The starting design was a 94-residue helical minibinder that lay with its third and fourth helices against an aminomethyltransferase folate-binding domain-containing protein from Rhodospirillales.

Target sequence: MAPGTVSPTAFSRRSYVYRSLEAKGAEWAALRDAAVAMRLGRPVEEEVGIGRRLGLTDLSPLPRTGFKGTGTIEWLTSQGLTIGPESNMAYRQADGSLAARLAPSEIFLIDGLKGEAGLIDRLNGAWAWGTEKPRKLIGYPMPRSESHCWFMVSGWQAPAMFAKVCGVDLRAHKFKQGQIAQTSVAKISAIAIRDYFGELPAYHLLTDSASAEYMWACIVDAMAEFGGQPIGLAALRRLAETR

Starting binder: GKTAAELFEEIEELLEEVEKLDDEEVREAFKEAKEYAEKIAEAFKKNDKEEIIKYEKEMYRTFDDVDLDEEEQKLRNRFAKLYSELYLVLVRAR

Backbone model:
Amino acid sequence: MAPGTVSPTAFSRRSYVYRSLEAKGAEWAALRDAAVAMRLGRPVEEEVGIGRRLGLTDLSPLPRTGFKGTGTIEWLTSQGLTIGPESNMAYRQADGSLAARLAPSEIFLIDGLKGEAGLIDRLNGAWAWGTEKPRKLIGYPMPRSESHCWFMVSGWQAPAMFAKVCGVDLRAHKFKQGQIAQTSVAKISAIAIRDYFGELPAYHLLTDSASAEYMWACIVDAMAEFGGQPIGLAALRRLAETR
Amino acid sequence: GKTAAELFEEIEELLEEVEKLDDEEVREAFKEAKEYAEKIAEAFKKNDKEEIIKYEKEMYRTFDDVDLDEEEQKLRNRFAKLYSELYLVLVRAR
């Protein structure tokens, strides 16, 4: 075990695919109440190169939340979120989080890669303490961190890999930054979101947490033909900074 | 493990299969992709990170507007895998 790592079993939240990550030699770090795989047995520069070409990163330990129901968009806007009018679009927030509008009154909010949960924590606080005035009917929280696993598939070959397992054309000139496809991936229901990664294709993949190991294995298998491999969060963070 | 020279030889063998294809646009895309792979190898020698990233982007984009049938796509996938191996060899040699 490399110096400076933490044990994932010491945390109340951890990856749904932690055994697969352990087998790759994961180095774990604490991030809030979770253990996150920062590196997977290779120097970070090698993992950055893998992620630019075709990488798979487990983001499940990072914070997320959601809100659904009449009044959701109005309430979130009153809290400072910028949310456009189109469903199946994701809207970047000032703290780096991403507000995915899955339906007219449904937002899935995923944190930025630093996992600091600034907006998420503020929204949870505002929801909990917003009882001093009569309130209009607003959305209700939907806990997403226990219902969904969350991966990122990054790199120039990501659309070609997705063509093997997804019927939606995710090529970068057909599927624009911010677009969402709610579709089947590897024969199960999934949410695919193209992030704002400059010109480099990068897709959030969210599916039922019970399917996490199956989805992970299917993507790892599909990417092998292209030389794609899993990478840790450290490389993905660096890739996000350098595009 | 394989050397960069051995991997370029495998890329050349791949391009010999590509030369048998009927579609000139497909053949030219592969030729350009190989030329970019060569430029990337030179950029590694110069330790020029900006050129490595730039040429890698251009190499993958050679196929953006080229329609590939199933056989041609398999050749593209083989090229991508060979390039991924080449990249790791070049990074480790620095």
């Amino acid at each position: 075990m490399a110096p400076g790592t933490v044990s994932p079993t010491a945390f109340s939240r951890r990856s749904y695919v932690y055994r697969s990550l352990e087998a790759k030699g994961a180095e774990w770090a604490a991030l809030r109440d979770a253990a996150v795989a920062m590196r997977l047995g290779r120097p970070v520069e090698e993992e950055v190169g893998i992620g630019r070409r075709l990488g798979l990163t487990d983001l499940s330990p990072l914070p997320r939340t959601g809100f659904k129901g009449t009044g959701t968009i109005e309430w979130l806007t009153s809290q400072g979120l910028t949310i456009g009018p189109e469903s199946n679009m994701a809207y970047r927030q000032a703290d780096g989080s991403l507000a995915a509008r899955l339906a007219p009154s449904e937002i899935f909010l995923i944190d930025g890669l630093k996992g600091e949960a600034g907006l998420i924590d503020r929204l949870n606080g505002a929801w909990a303490w917003g009882t001093e005035k009569p309130r209009k009917l607003i959305g209700y929280p939907m806990p997403r961190s226990e219902s969904h696993c969350w991966f990122m598939v990054s790199g120039w070959q990501a659309p070609a890999m997705f063509a093997k397992v997804c019927g939606v054309d995710l090529r970068a000139h057909k599927f624009k930054q911010g677009q969402i496809a709610q579709t089947s991936v590897a024969k199960i229901s999934a949410i695919a979101i193209r992030d704002y990664f400059g010109e480099l294709p990068a897709y959030h993949l969210l599916t039922d947490s019970a399917s996490a190991e199956y989805m992970w294995a299917c993507i790892v298998d599909a990417m092998a033909e292209f030389g794609g491999q899993p990478i840790g969060l450290a490389a993905l963070r660096r890739l996000a900074e350098t595009r | 493990g394989k050397t960069a020279a051995e991997l370029f030889e495998e890329i050349e063998e791949l391009l010999e299969e590509v030369e048998k294809l009927d579609d000139e646009e497909v053949r030219e895309a592969f030729k350009e992709a190989k030329e970019y792979a060569e430029k990337i190898a030179e950029a590694f020698k110069k330790n020029d990170k900006e050129e490595i990233i730039k040429y890698e982007k251009e190499m993958y984009r050679t196929f953006d507007d080229v329609d590939l049938d199933e056989e041609e796509q398999k050749l593209r996938n083989r090229f991508a895998k060979l390039y991924s191996e080449l990249y790791l060899v070049l990074v480790r040699a620095r």

On the binder's third helix, Ile53 rested on target Arg52, while Glu56, Lys57 and Tyr60 gathered around target Trp156. Binder Lys57 and Arg61 formed salt bridges with target Glu199. The fourth helix ran from target Glu225 and Phe226, past Gln157 and Arg53, to the acidic pair Glu45 and Glu46. All structures and effects described here came from model predictions, with no experimental testing.

The first binder swap, p.Glu56Gln, made predicted affinity far lower. Glu56 had packed against target Trp156, but with glutamine there was no reliable placement of the binder. The two side chains are nearly the same size, so the lost negative charge, close to target Arg52 and Arg53, was the likely cause.

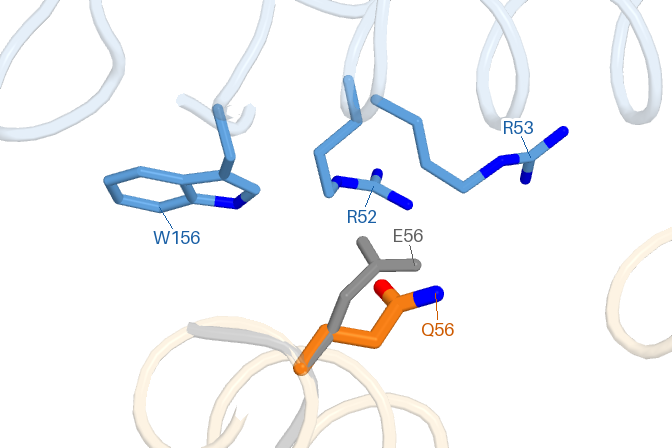
Binder p.Glu56Gln laid onto the earlier pose near target Arg52, Arg53 and Trp156, with the old side chain gray, the new one orange and target residues blue. Only one of the repeated predictions is pictured each time, with dashes for its possible hydrogen bonds; only those that persist from model to model count as bonds in the text.

A variant combining p.Ala80Ser and p.Val91Phe came out far ahead in the prediction. Ser80 kept alanine's contact with target Gln157 and added a hydrogen bond through its hydroxyl. Val91 had only grazed target Glu45 and Glu46, whereas the longer phenylalanine lay against both, plausibly covering the carbon portions of their side chains. Either swap could have supplied the gain, which came despite binder Ser84 losing its hydrogen bond to target Arg53. This became the best design so far.

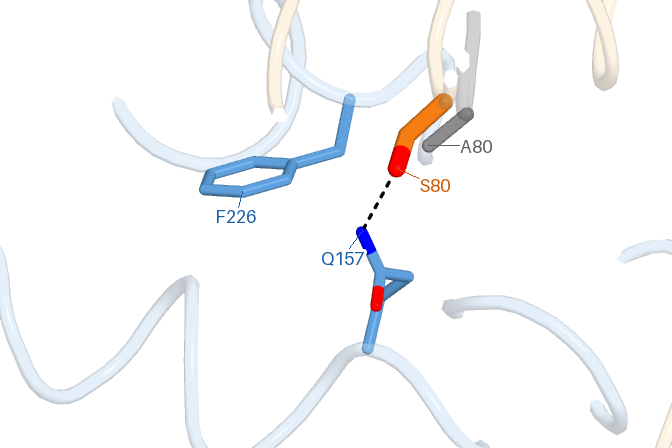
Binder p.Ala80Ser beside target Gln157 and Phe226.

With p.Asp64Glu, p.Leu88Phe and p.Arg92Leu added together, predicted affinity fell sharply. Position 64 still only brushed target His173, and Phe88 sat on target Glu46 as leucine had. Leu92, however, gave up arginine's salt bridge to Glu46 and found no lasting contact. That lost charge pair was a reasonable suspect, though the swaps were not separated. A new salt bridge from binder Asp67 to target Arg171 did not rescue the variant.

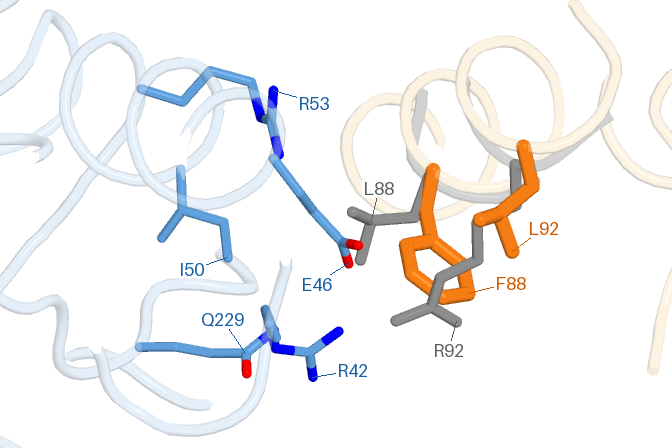
Binder p.Leu88Phe and p.Arg92Leu with target Arg42, Glu46 and Arg53.

The combination of p.Tyr60Phe, p.Ser80Leu and p.Phe91Val was predicted to bind worse than the best design so far. Phe60 kept tyrosine's contacts with target Trp156 and Gln157 and also reached target Arg53. Leu80 could not hydrogen-bond to Gln157, and the short Val91 withdrew from target Glu45 and Glu46. Undoing both recently gained interactions may have accounted for the drop.

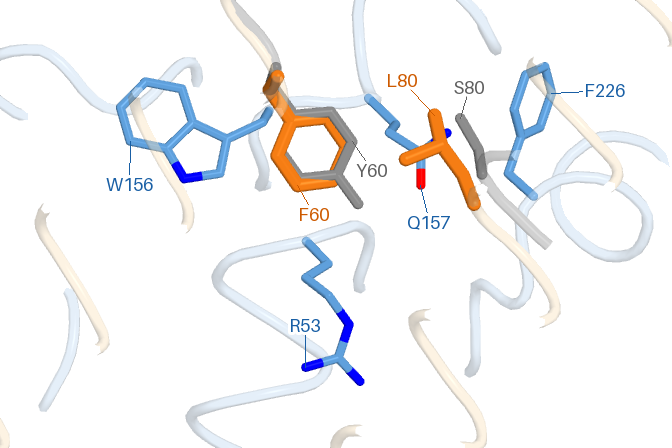
Binder p.Tyr60Phe and p.Ser80Leu among target Arg53, Trp156, Gln157 and Phe226.

Swapping in p.Lys49Tyr left predicted affinity about the same. Lys49 had formed a salt bridge with target Glu45, and tyrosine made no persistent contact. Meanwhile, target Arg52 gained a salt bridge from binder Glu56 and a hydrogen bond from binder Tyr87. Either these compensated or the lysine had contributed little, and the swap was not kept.

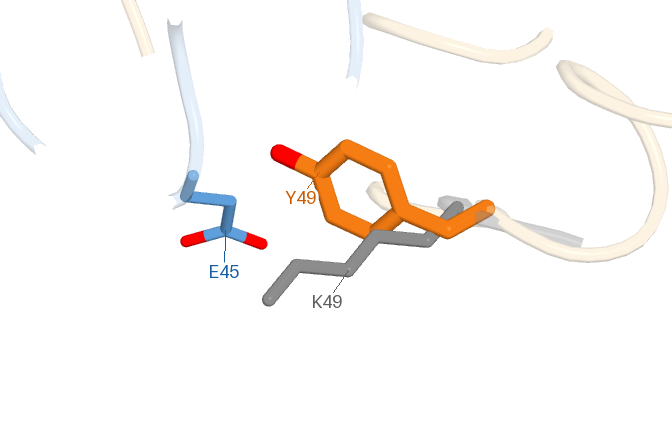
Binder p.Lys49Tyr near target Glu45.

On its own, p.Tyr60Phe raised predicted affinity and was carried into the best design so far. Both rings packed against target Trp156 and Gln157, so the contacts did not explain the gain. One possibility is that tyrosine's hydroxyl was partly buried without a good partner. The result also pointed to positions 80 and 91 as the source of the earlier triple swap's loss.

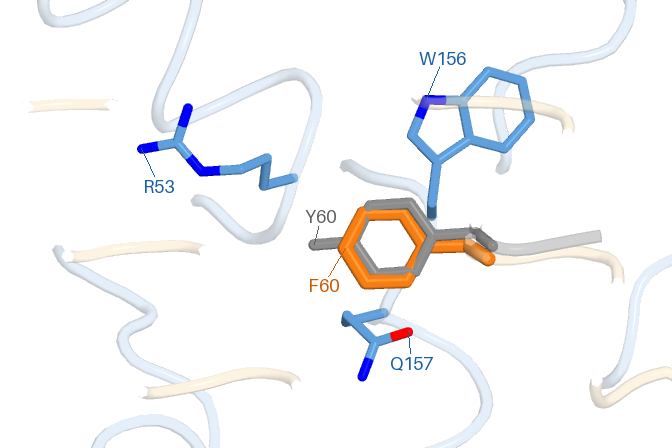
Binder p.Tyr60Phe against target Arg53, Trp156 and Gln157.

Tried again in this background, p.Glu56Gln came out far behind in the prediction. This time the binder had a definite pose, with Gln56 lying on target Arg53 as glutamate had, although binder Tyr87 slipped off target Gly49. So large a penalty with similar packing suggested that this arginine-rich patch favored a carboxylate over a neutral amide.

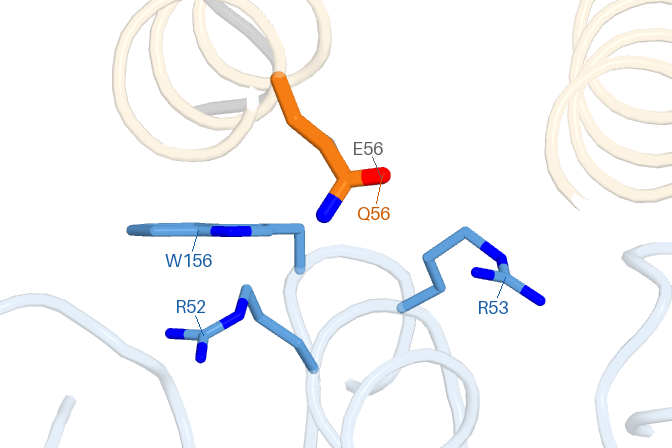
Binder p.Glu56Gln next to target Arg52, Arg53 and Trp156.

The neighboring swap p.Lys57Phe was expected to reduce affinity. Lysine had done two jobs, packing against target Trp156 and Glu199 and pairing its charge with Glu199. Phenylalanine preserved only the packing, so the missing salt bridge probably explained the decline.

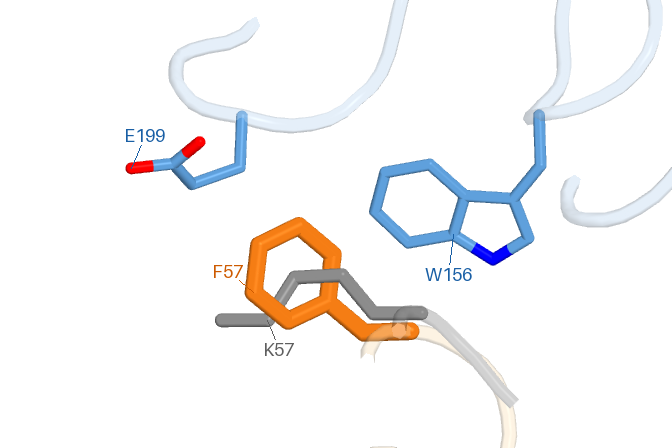
Binder p.Lys57Phe with target Trp156 and Glu199.

Predicted affinity held roughly steady with p.Ile53Val. The smaller side chain still rested on target Arg52, which also picked up polar contacts from binder Glu56 and Tyr87. Isoleucine's extra carbon seemed to matter little, and the best design so far retained Ile53.

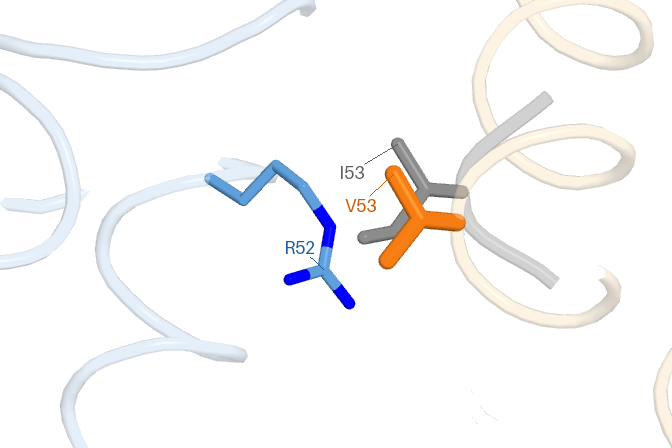
Binder p.Ile53Val beside target Arg52.

A variant carrying p.Glu9Lys, p.Asp64Glu and p.Gln73Lys was predicted to bind better, and all three swaps were carried forward. Positions 9 and 73 had no stable target contact before or after. Position 64 traded a glancing contact with target His173 for equally faint ones with Trp156 and Arg171, and binder Arg92 regained its packing on target Glu46. These small shifts offered no clear explanation. The binder's more positive overall charge might have helped, but no single swap could be credited.

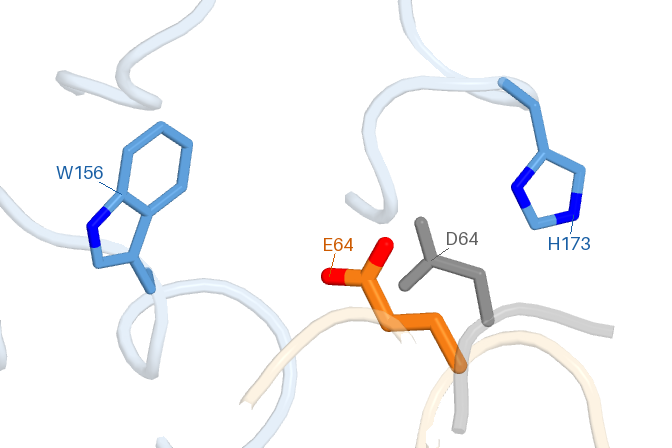
Binder p.Asp64Glu near target Trp156 and His173.

Pairing p.Phe60Ser with p.Leu88Tyr lowered predicted affinity. Phe60 had spanned target Arg53, Trp156 and Gln157, while serine reached only Trp156, and binder Glu56 lost its own contact with that tryptophan. Tyr88 sat more fully on target Glu46 than leucine had. Removing a ring from the middle of the interface was the likelier cause, although the tyrosine could have contributed.

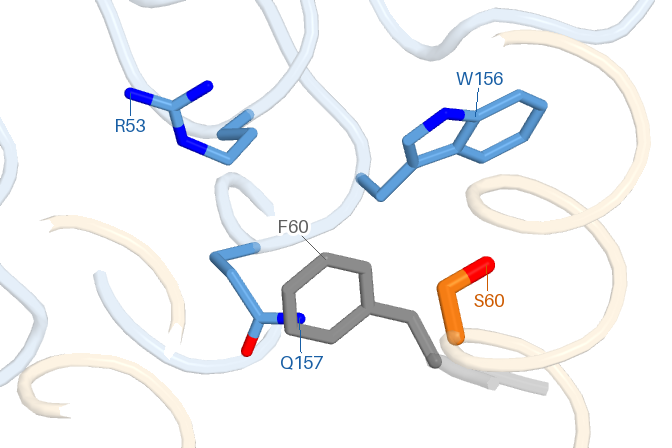
Binder p.Phe60Ser with target Arg53, Trp156 and Gln157.

Predicted affinity was far lower with p.Glu56Leu, p.Lys74Asn and p.Ser84Asp, and the variant had no trustworthy pose. Previously, Glu56 had packed on target Arg53 and Trp156, Lys74 had skimmed target Glu225, and Ser84 had hydrogen-bonded to the backbone of target Phe226. Given the glutamine results, neutralizing position 56 may have been enough. Aspartate could also have been a poor fit near backbone oxygens, since it cannot normally donate a hydrogen bond.

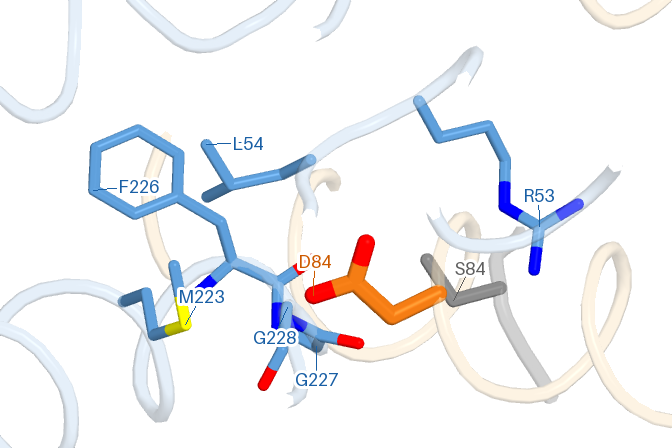
Binder p.Ser84Asp laid onto the earlier pose near target Arg53, Phe226 and Gly227.

When p.Glu56Leu came with p.Glu64Gln and p.Lys81Asn instead, the variant was predicted to bind far worse, again with an uncertain placement. Glu64 had been peripheral, but Lys81 had lain along target Glu225 and Phe226, with a backbone-to-backbone hydrogen bond to the latter. Shortening it may have cost packing, though the recurring loss of the acid at binder position 56 was the simplest explanation.

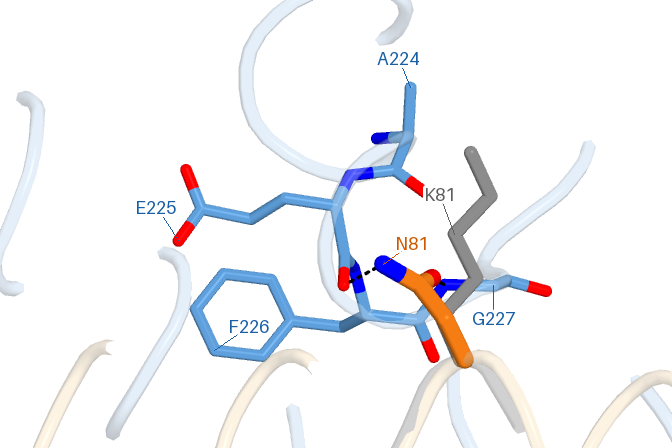
Binder p.Lys81Asn beside target Ala224, Glu225, Phe226 and Gly227.

Together, p.Lys31Arg, p.Arg61Leu and p.Leu90Asn made little difference to predicted affinity and were not adopted. Positions 31 and 90 had no sustained target contact in either form. Leu61 gave up arginine's salt bridge to target Glu199, and binder Ser84 lost its bond to target Phe226. Unless the other swaps masked a cost, Arg61 appeared more dispensable than Lys57, its fellow partner for Glu199.

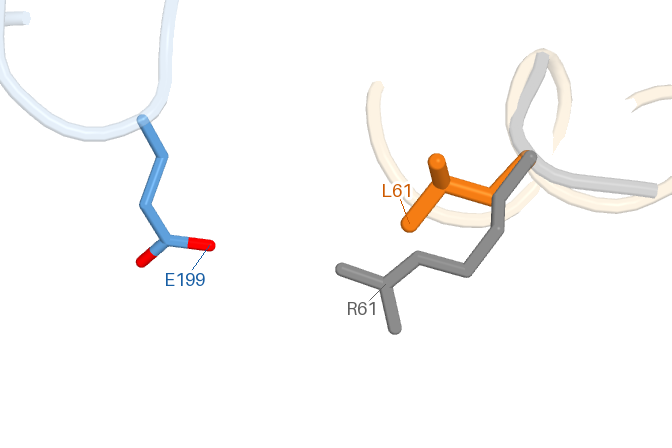
Binder p.Arg61Leu near target Glu199.

The swap p.Tyr83Val came out about level in the prediction. Tyrosine had packed on target Arg53, which valine no longer reached, and binder Ser84, Tyr87 and Arg92 each lost an interaction too. Binder Glu56, however, gained a salt bridge to target Arg52 and a hydrogen bond to target Trp156, perhaps balancing those losses. Tyr83 stayed.

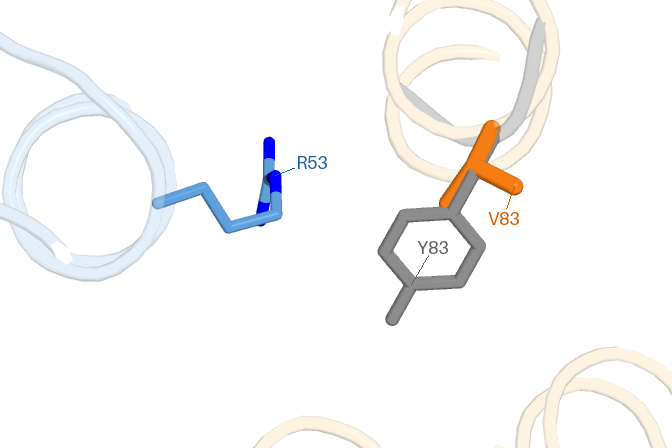
Binder p.Tyr83Val next to target Arg53.

Introducing p.Asn77Gln and p.Phe91Tyr was expected to reduce affinity. The longer Gln77 still packed on target Glu225 and Phe226 but lost asparagine's hydrogen bond to Glu225. Tyr91 kept contact with target Glu46 and let go of Glu45. Both swaps were chemically conservative, yet each gave something up, so either could have been responsible.

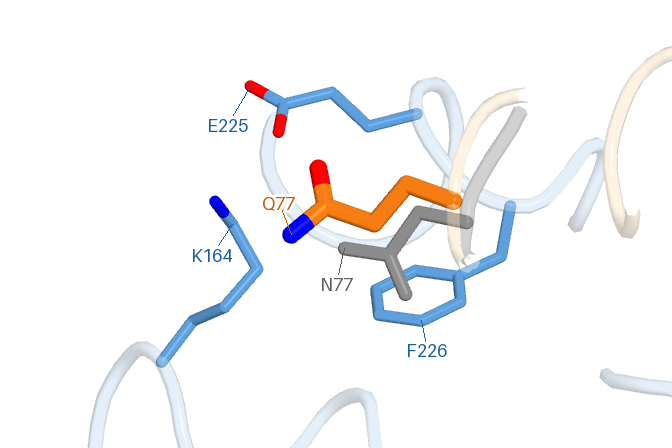
Binder p.Asn77Gln with target Lys164, Glu225 and Phe226.

Reverting position 80 with p.Ser80Ala left predicted affinity essentially unchanged. Alanine packed against target Gln157 and Phe226 without serine's hydrogen bond to Gln157. That bond therefore seemed to add little here, suggesting that Phe91 had supplied much of the earlier joint gain, although the background had since changed. The best design so far kept Ser80.

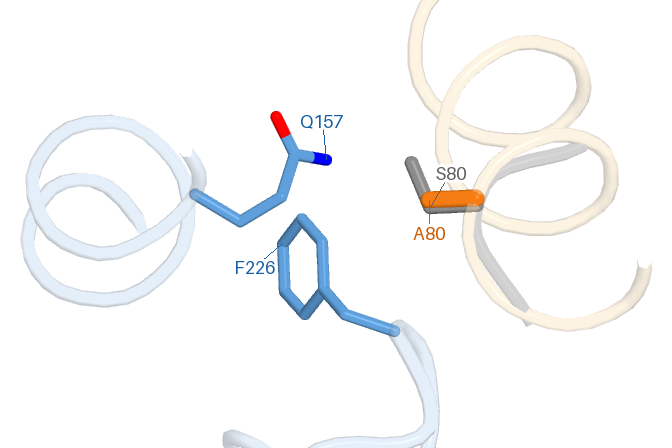
Binder p.Ser80Ala beside target Gln157 and Phe226.

With p.Phe60Asp, p.Asn77Leu and p.Ser84Glu, predicted affinity fell steeply and no dependable pose emerged. The swaps replaced the ring that had lain on target Arg53, Trp156 and Gln157 with a small acid. They also removed the side chains that had hydrogen-bonded to target Glu225 and the Phe226 backbone. Disrupting both helices at once plausibly explained the result, but the blame could not be apportioned.

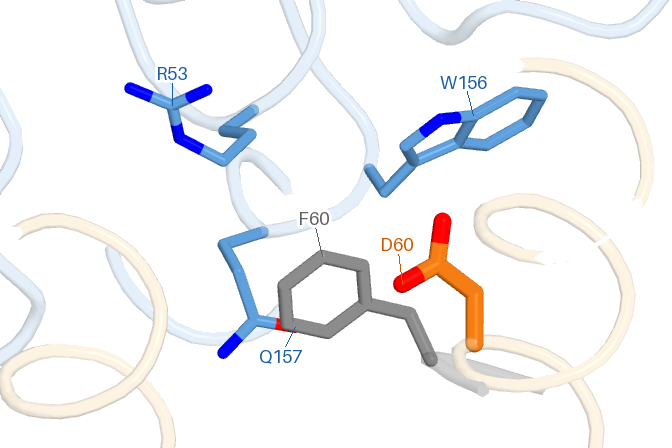
Binder p.Phe60Asp laid onto the earlier pose near target Arg53, Trp156 and Gln157.

The best design overall carried p.Glu9Lys, p.Tyr60Phe, p.Asp64Glu, p.Gln73Lys, p.Ala80Ser and p.Val91Phe. Its predicted affinity was far higher than that of the starting design, and its interface was modelled with confidence.

Final binder: GKTAAELFKEIEELLEEVEKLDDEEVREAFKEAKEYAEKIAEAFKKNDKEEIIKYEKEMFRTFEDVDLDEEEKKLRNRFSKLYSELYLVLFRAR

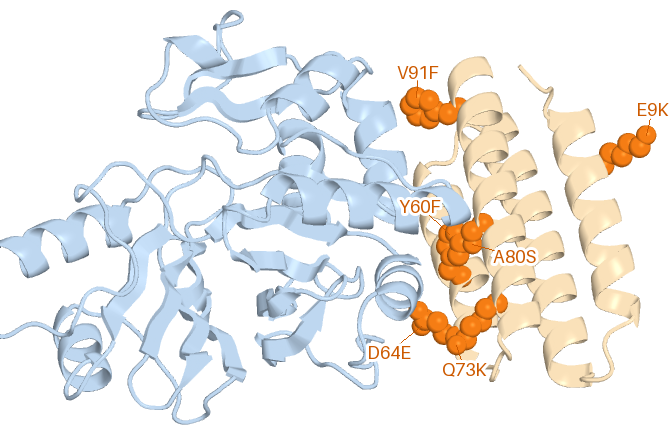
The final complex, with the target pale blue, the binder pale orange and side chains that differ from the start as orange spheres.

For this target, the predictions favored a third helix built around Trp156 and its charged neighbors. Single swaps supported glutamate at binder position 56 near target Arg52 and Arg53, lysine at 57 paired with target Glu199, and phenylalanine at 60 across target Arg53, Trp156 and Gln157. On the fourth helix, where the evidence came mostly from combined swaps, they favored Asn77 hydrogen-bonding to target Glu225, a small serine or alanine at 80, Phe91 over target Glu45 and Glu46, and Arg92 paired with Glu46. Binder positions 49, 53, 83 and probably 61 tolerated the changes tried.

Above all, the predictions argued against neutralizing binder Glu56, and also against trading the charge of Lys57 for a ring. More tentatively, they disfavored small polar residues at binder position 60, acids at 84, and valine or tyrosine in place of Phe91.